Target, a rhodanese domain-containing protein from Percomorphaceae (possibly one domain of it): MAGADSGTVSYEELKQLLANNPNLFLVDVRNKDEWDNGHIPRAIHIQLDTVEAAFSMNPEDFRAKYGVGKPPLDSPNMVFYCRTGKRSAQGLCKVKHMGYVNVRNYPGSYTEWSEREGRGSS

Starting nanobody: QVQLVESGGGLVQPGRSLRLSCAASGYSGSFAFMAWYRQAPGKQRELVASIDKYGTAYYADSVKGRFTISRDNGKNTVYLQMNSLKPEDTAVYYCNVGYTEYWGQGTQVTVSS

Predicted complex (target, then binder):
Amino acid sequence: MAGADSGTVSYEELKQLLANNPNLFLVDVRNKDEWDNGHIPRAIHIQLDTVEAAFSMNPEDFRAKYGVGKPPLDSPNMVFYCRTGKRSAQGLCKVKHMGYVNVRNYPGSYTEWSEREGRGSS
Amino acid sequence: QVQLVESGGGLVQPGRSLRLSCAASGYSGSFAFMAWYRQAPGKQRELVASIDKYGTAYYADSVKGRFTISRDNGKNTVYLQMNSLKPEDTAVYYCNVGYTEYWGQGTQVTVSS
């Protein structure tokens, strides 16, 4: 199914979403070790192999497990990332098939984020 | 339902400090993150700072070095220590724990001579 696969988010767009969009729902699909070594602000950790199970949960169970409300199917504010963009594209495909039609990928992912943010600039 | 209550706002002179608090009720778990936003008249609501449940904090460039976010996971409470306040920090400050479903009512911070 085509759709928000053409929808990507650049680093600059993600910075703006973090700054200006309180509705941003940012998903890190990396492994726990990667998450523990650093992640993007406001990200929710949903490892790739658990993405379908997570988004199949009823809203109460989702909130209990992830500490944040489950987004509605039509949310325009969902962004997935991983280390380099491959796993997040797979996770994005899974949730699109479940009806999350507006989900986007951040292909620069944590590799780009950590490089840009770790430059030490104020 | 989750309810968020901000406190600690007020009228202060430039260069002074304020400490904001936001207490969450209606949820016994640990929020993935807690955040402070602010909105000045005629402006878009903007992220000021966020902190996840592991203690990792993020700050908007305009407040880095002046503001410090912290949280008490046992109480589901988030704090914002605001030092060296400037008139451009004048805004209503809102607590948030996710997308728009869970907002507080806000607390006014006014920085003026």

The target site spans loop residues N21 to N23, H39, P41, R42 and G67 to G69, strand residue I44, and helical residues K15, L18 to N20, W35 and R63 to Y66. All structures and binding outcomes here come from computation, not experiment.

Numbering runs sequentially along each chain, without antibody conventions. Mutations are always in the nanobody, and each mutant is built from and compared with the reference, the best design so far.

## Mutant 1

Q: In CDR1, F31 grazes target G67, while A32 packs against it and shares a backbone hydrogen bond. CDR2's Y58 hydrogen-bonds to target K15 and rests on P41. What follows from F to H at position 31, A to H at 32 and Y to E at 58?

A: The trio is expected to hurt greatly, and no reliable pose emerges. Histidine may crowd the close backbone contact at 32, though no mutation is isolated.

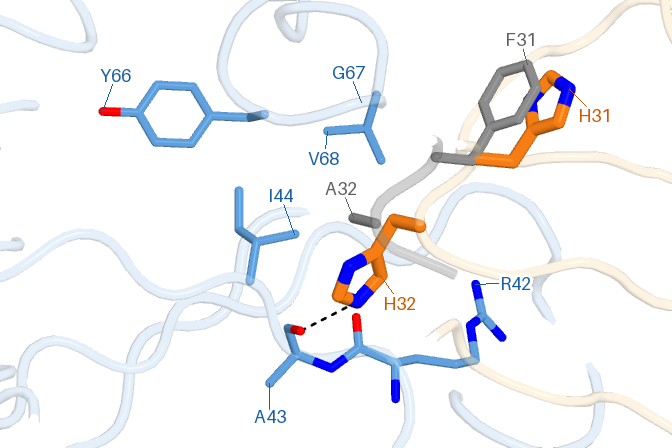
Histidines at 31 and 32 near target Y66, G67 and V68, with old side chains gray, new ones orange and target residues blue. Each close-up shows one of several predicted models, with close polar atoms joined by dashes; some don't hold up in repeat predictions, and the text doesn't count them.

## Mutant 2

Q: F33 in CDR1 packs on target R42 and I44, Y58 meets K15 and P41, and CDR3's T100 brushes P22 and N23. What about F to Q at position 33, Y to N at 58 and T to L at 100?

A: These should hurt badly. The model cannot place the nanobody confidently, perhaps because two packing rings give way to smaller polar groups.

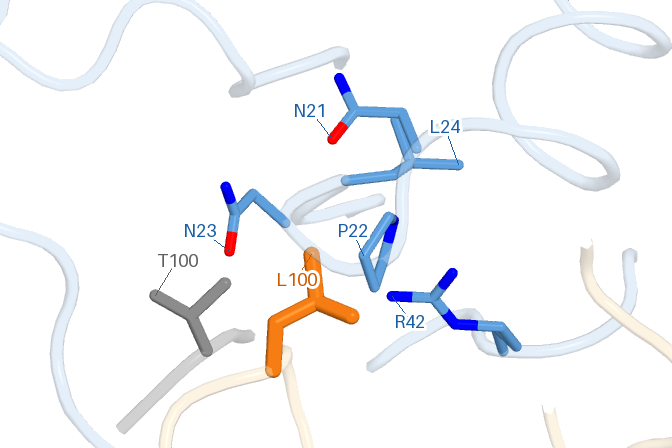
T to L at position 100, overlaid on the reference pose near target P22 and N23.

## Mutant 3

Q: In CDR2, D52 hydrogen-bonds to target H39 and Y54 lies against W35; CDR3's N96 skims P22. How do D to L at position 52, Y to L at 54 and N to Y at 96 fare?

A: They are expected to hurt severely, leaving no dependable pose. Leucine cannot replace aspartate's hydrogen bond, one possible cause.

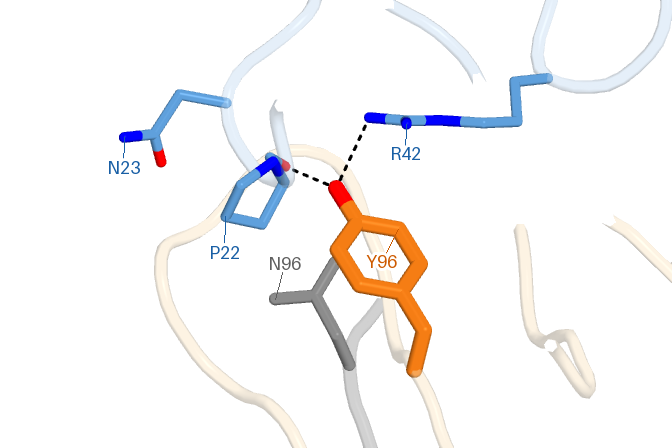
N to Y at position 96 beside target P22, N23 and R42.

## Mutant 4

Q: CDR3's Y99 packs on target N23, F25, G69, P71 and P72 and hydrogen-bonds to the G69 and K70 backbone. G98 lightly touches target P22, R42 and V68, and T100 brushes P22 and N23. What comes of G to A at position 98, Y to R at 99 and T to V at 100?

A: The prediction is that they hurt heavily, with no trustworthy placement. Arginine may suit this largely nonpolar patch less well than a ring.

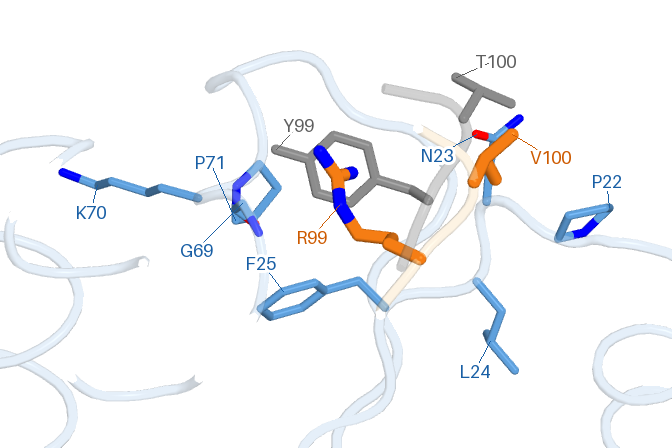
Y to R at 99 and T to V at 100 near target N23, F25 and P71.

## Mutant 5

Q: Y54 packs on target W35. What does Y to Q at position 54 do alone?

A: It is expected to help, and this mutant becomes the reference. Glutamine only grazes target W35 and H39. Ring packing here seems dispensable, but the contacts do not explain the gain.

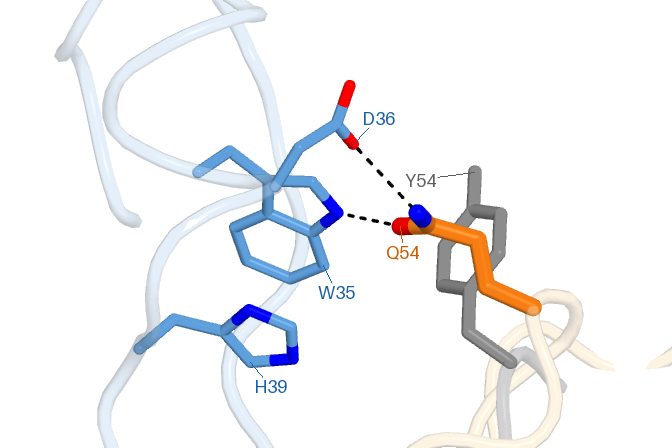
Y to Q at position 54 beside target W35, D36 and H39.

## Mutant 6

Q: CDR1's Y27 packs on target R63 and hydrogen-bonds to its backbone. Q54 grazes target W35 and H39, and T100 brushes P22 and N23. What about Y to F at position 27, Q to E at 54 and T to R at 100?

A: Together they should hurt greatly. F27 keeps its packing but loses the hydrogen bond. E54 just reaches target W35, R100 skims N23 and P72, and the nanobody's Y99 trades P72 for V68. The missing hydroxyl at 27 may contribute.

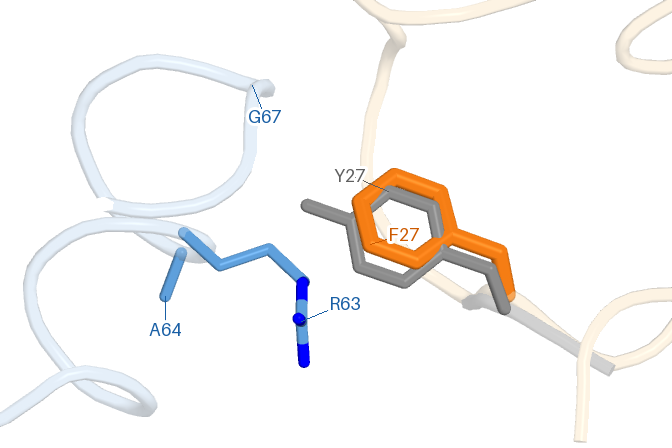
Y to F at position 27 near target R63, A64 and G67.

## Mutant 7

Q: CDR2's K53 lightly touches target K65 and Y66, Q54 grazes W35 and H39, and T100 brushes P22 and N23. What results from K to L at position 53, Q to Y at 54 and T to E at 100?

A: The set is expected to hurt badly, and no convincing pose remains. Because the starting design docks with Y54, the other two mutations are likelier causes.

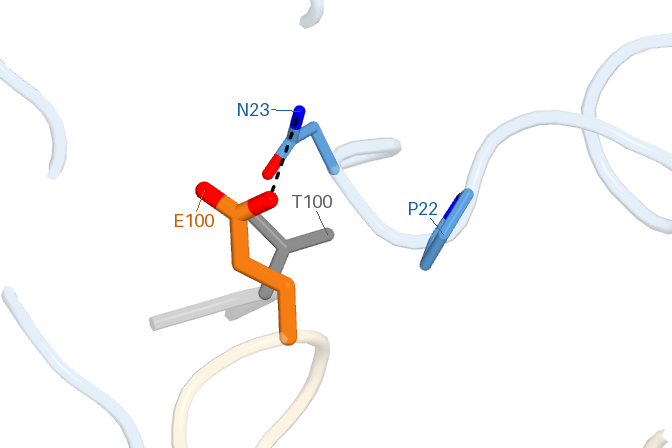
T to E at position 100 beside target P22 and N23.

## Mutant 8

Q: F33 packs on target R42 and I44. In CDR2, S50 skims target P41 and R42, and T56 skims H39. How do F to D at position 33, S to I at 50 and T to N at 56 fare?

A: Modelling says they hurt severely. D33 hardly reaches target R42, I50 keeps only light contacts, and N56 has no lasting partner. The nanobody's A32 also loses target G67, and D52 its bond to H39. An acid near arginine appears a poor substitute for a ring that may steady neighboring contacts.

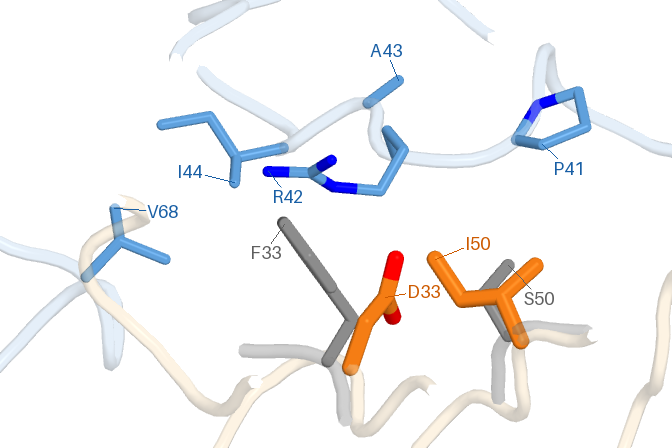
F to D at 33 and S to I at 50 near target P41, R42 and I44.

## Mutant 9

Q: A32 sits against target G67, hydrogen-bonded backbone to backbone. What is the effect of A to L at position 32?

A: This alone is expected to hurt greatly, leaving no reliable pose. The backbones probably approach too closely for a bulky side chain, which also fits the histidine in mutant 1.

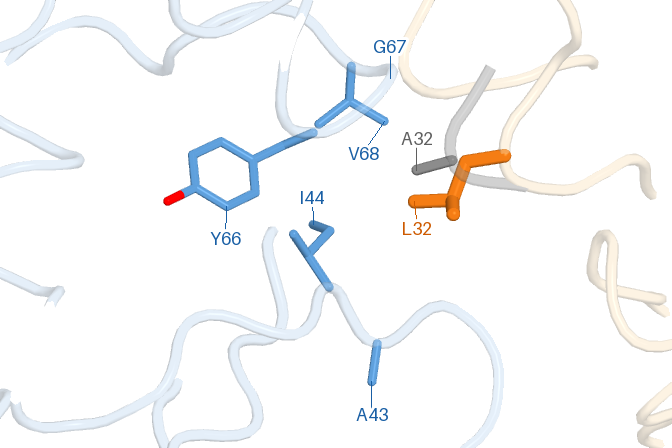
A to L at position 32 near target I44, Y66 and G67.

## Mutant 10

Q: In the reference, F33 packs on target R42 and I44, Q54 grazes W35 and H39, and Y99 packs on P72. What follows from F to W at position 33, Q to E at 54 and Y to F at 99?

A: The combination is expected to help, and all three carry into the new reference. W33 packs on target R42, E54 grazes W35, and F99 settles against R63, G67, V68 and G69, while the nanobody's Y27 stops packing on R63. Tryptophan offers arginine a broad face, and phenylalanine needs no hydroxyl partner, but neither can be credited separately.

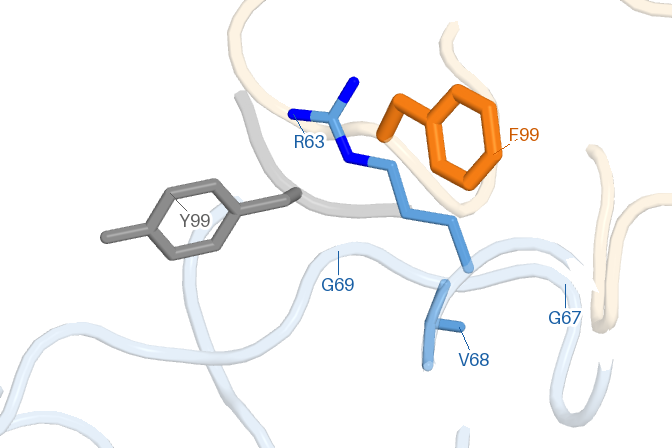
Y to F at position 99 near target R63 and G67 to G69, with the old nanobody overlaid on the new pose.

## Mutant 11

Q: CDR3's E101 makes no lasting contact with the target. What about E to N at position 101?

A: It is predicted to hurt heavily. N101 has no steady partner either, so contacts offer no explanation. Charge or loop shape may matter.

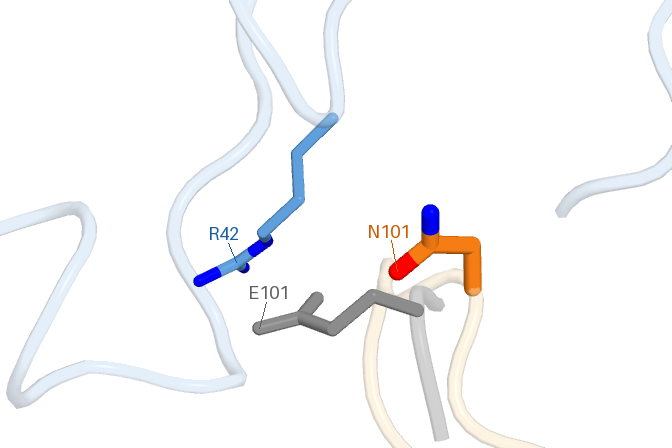
E to N at position 101 with target R42, the old nanobody overlaid on the new pose.

## Mutant 12

Q: Y27 hydrogen-bonds to the backbone of target R63, and CDR1's S30 grazes G67. T100 now packs on target P22 and N23, hydrogen-bonding to the latter. What comes of Y to S at position 27, S to F at 30 and T to N at 100?

A: They are expected to hurt. S27 loses contact, while F30 packs on target K65 to G67 and bonds to R63 through backbone. N100 keeps threonine's contacts and adds a backbone bond with P22. The nanobody's F99 leaves target R63 and G67 for N23 and F25. That shift and the loss of Y27 may outweigh the additions.

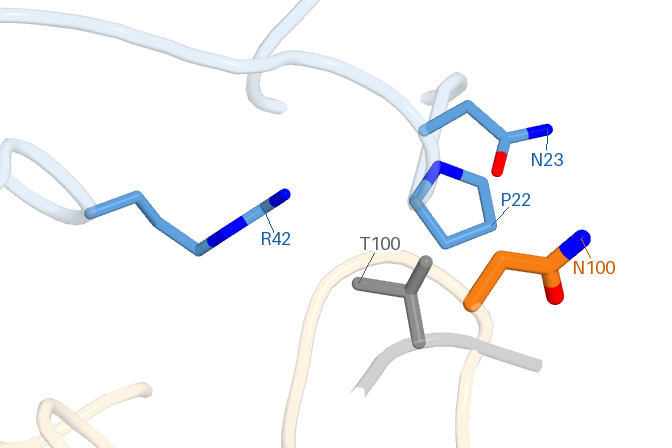
T to N at position 100 beside target P22, N23 and R42.

## Mutant 13

Q: D52 hydrogen-bonds to target H39, Y58 rests on P41, and CDR3's Y102 has no steady target partner. How do D to F at position 52, Y to E at 58 and Y to D at 102 fare?

A: These should hurt badly. F52 packs on target H39 and P41 to A43 without the hydrogen bond, E58 stays on P41, and D102 remains unengaged. The nanobody's W33 gains a bond to the target R42 backbone, but T100 loses its P22 packing and N23 bond. Extra packing may not repay the lost polar contacts.

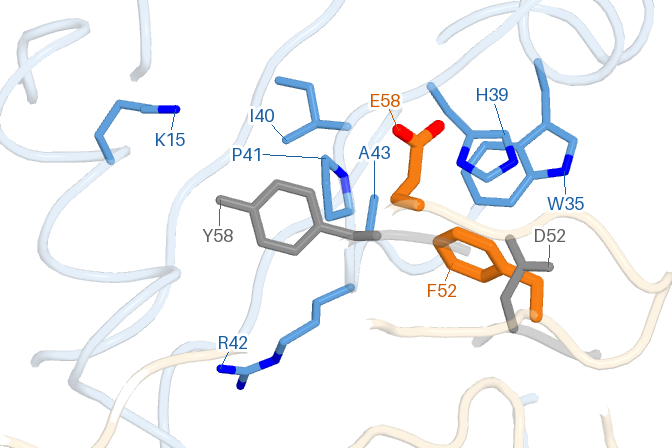
D to F at 52 and Y to E at 58 near target K15, H39 and P41.

## Mutant 14

Q: E54 just reaches target W35. What does E to Y at position 54 do?

A: It is expected to make little difference, so the reference stands. Tyrosine packs on W35 again, which, as in mutant 5, seems to bring no advantage.

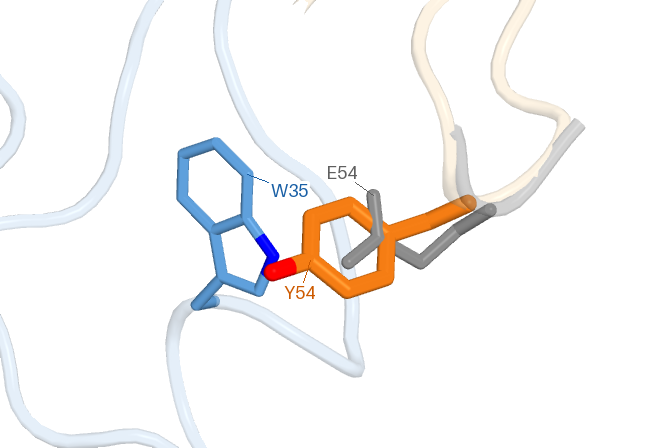
E to Y at position 54 beside target W35.

## Mutant 15

Q: S30, E54 and G98 lightly touch target G67, W35 and G67 to G69, respectively. What about S to D at position 30, E to V at 54 and G to R at 98?

A: They are expected to hurt severely, with no credible pose. Arginine may not fit where glycine lies, though it is not tested alone.

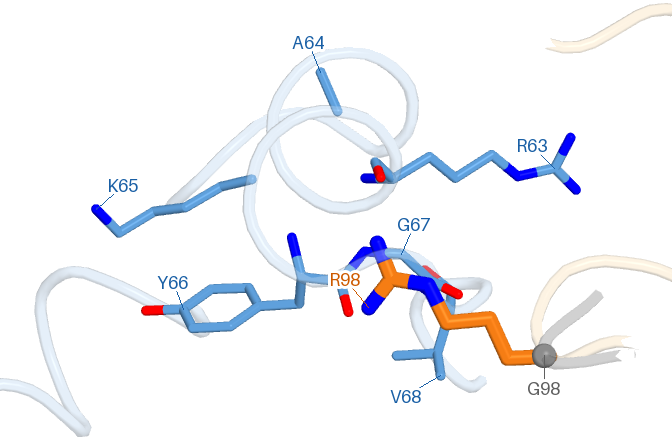
G to R at position 98, overlaid on the reference pose near target R63 to V68.

## Mutant 16

Q: K53 only skims target K65 and Y66. What results from K to N at position 53?

A: This is predicted to hurt greatly, and the nanobody cannot be placed confidently. Such faint contacts do not explain why, but mutant 7 also loses its pose with this lysine replaced.

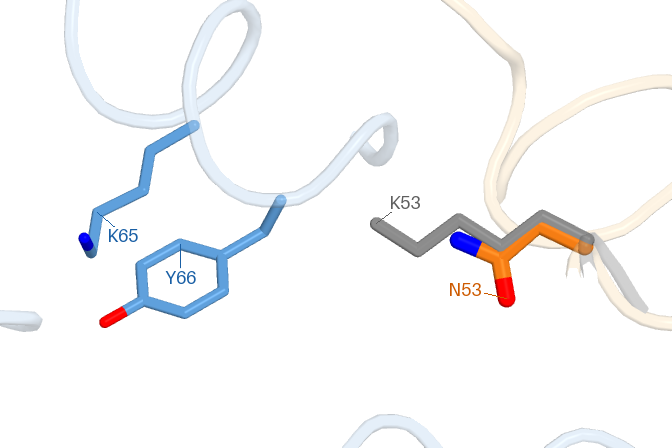
K to N at position 53, overlaid on the reference pose near target K65 and Y66.

## The overall best and what the target wants

Mutant 10 is the best design: QVQLVESGGGLVQPGRSLRLSCAASGYSGSFAWMAWYRQAPGKQRELVASIDKEGTAYYADSVKGRFTISRDNGKNTVYLQMNSLKPEDTAVYYCNVGFTEYWGQGTQVTVSS

It differs from the start by F to W at position 33, Y to E at 54 and Y to F at 99. It is predicted to be far better, with moderate confidence in the interface.

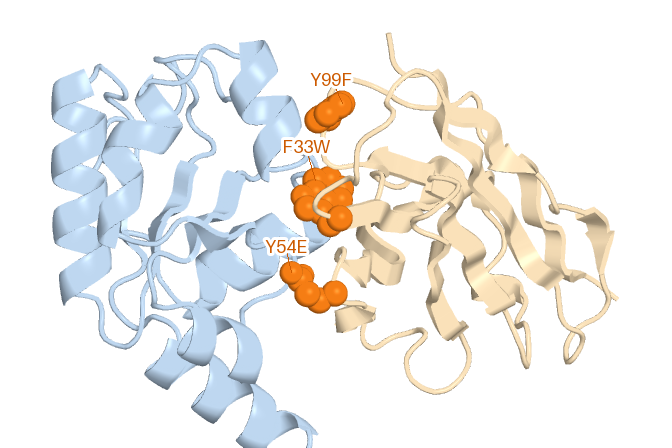
The final complex, with the target pale blue, the nanobody pale orange and changed side chains as orange spheres.

The predictions favor a small residue at nanobody position 32 against target G67, and aromatic rings at 33 on R42, 58 on P41 and 99 on R63 and G67 to G69. They also favor hydrogen bonds from the nanobody's Y27, D52 and T100 to target R63, H39 and N23, although most of these preferences rest on combined mutations. In the unmutated framework, Y37 and W103 pack on target P22, Y37 bonds to R42, and L47 pairs with the A19 backbone.

Position 54 accepts glutamine, glutamate or tyrosine, depending on context. The clearest things to avoid are bulk at 32 and asparagine in place of K53 or E101, two residues that appear important despite little direct contact.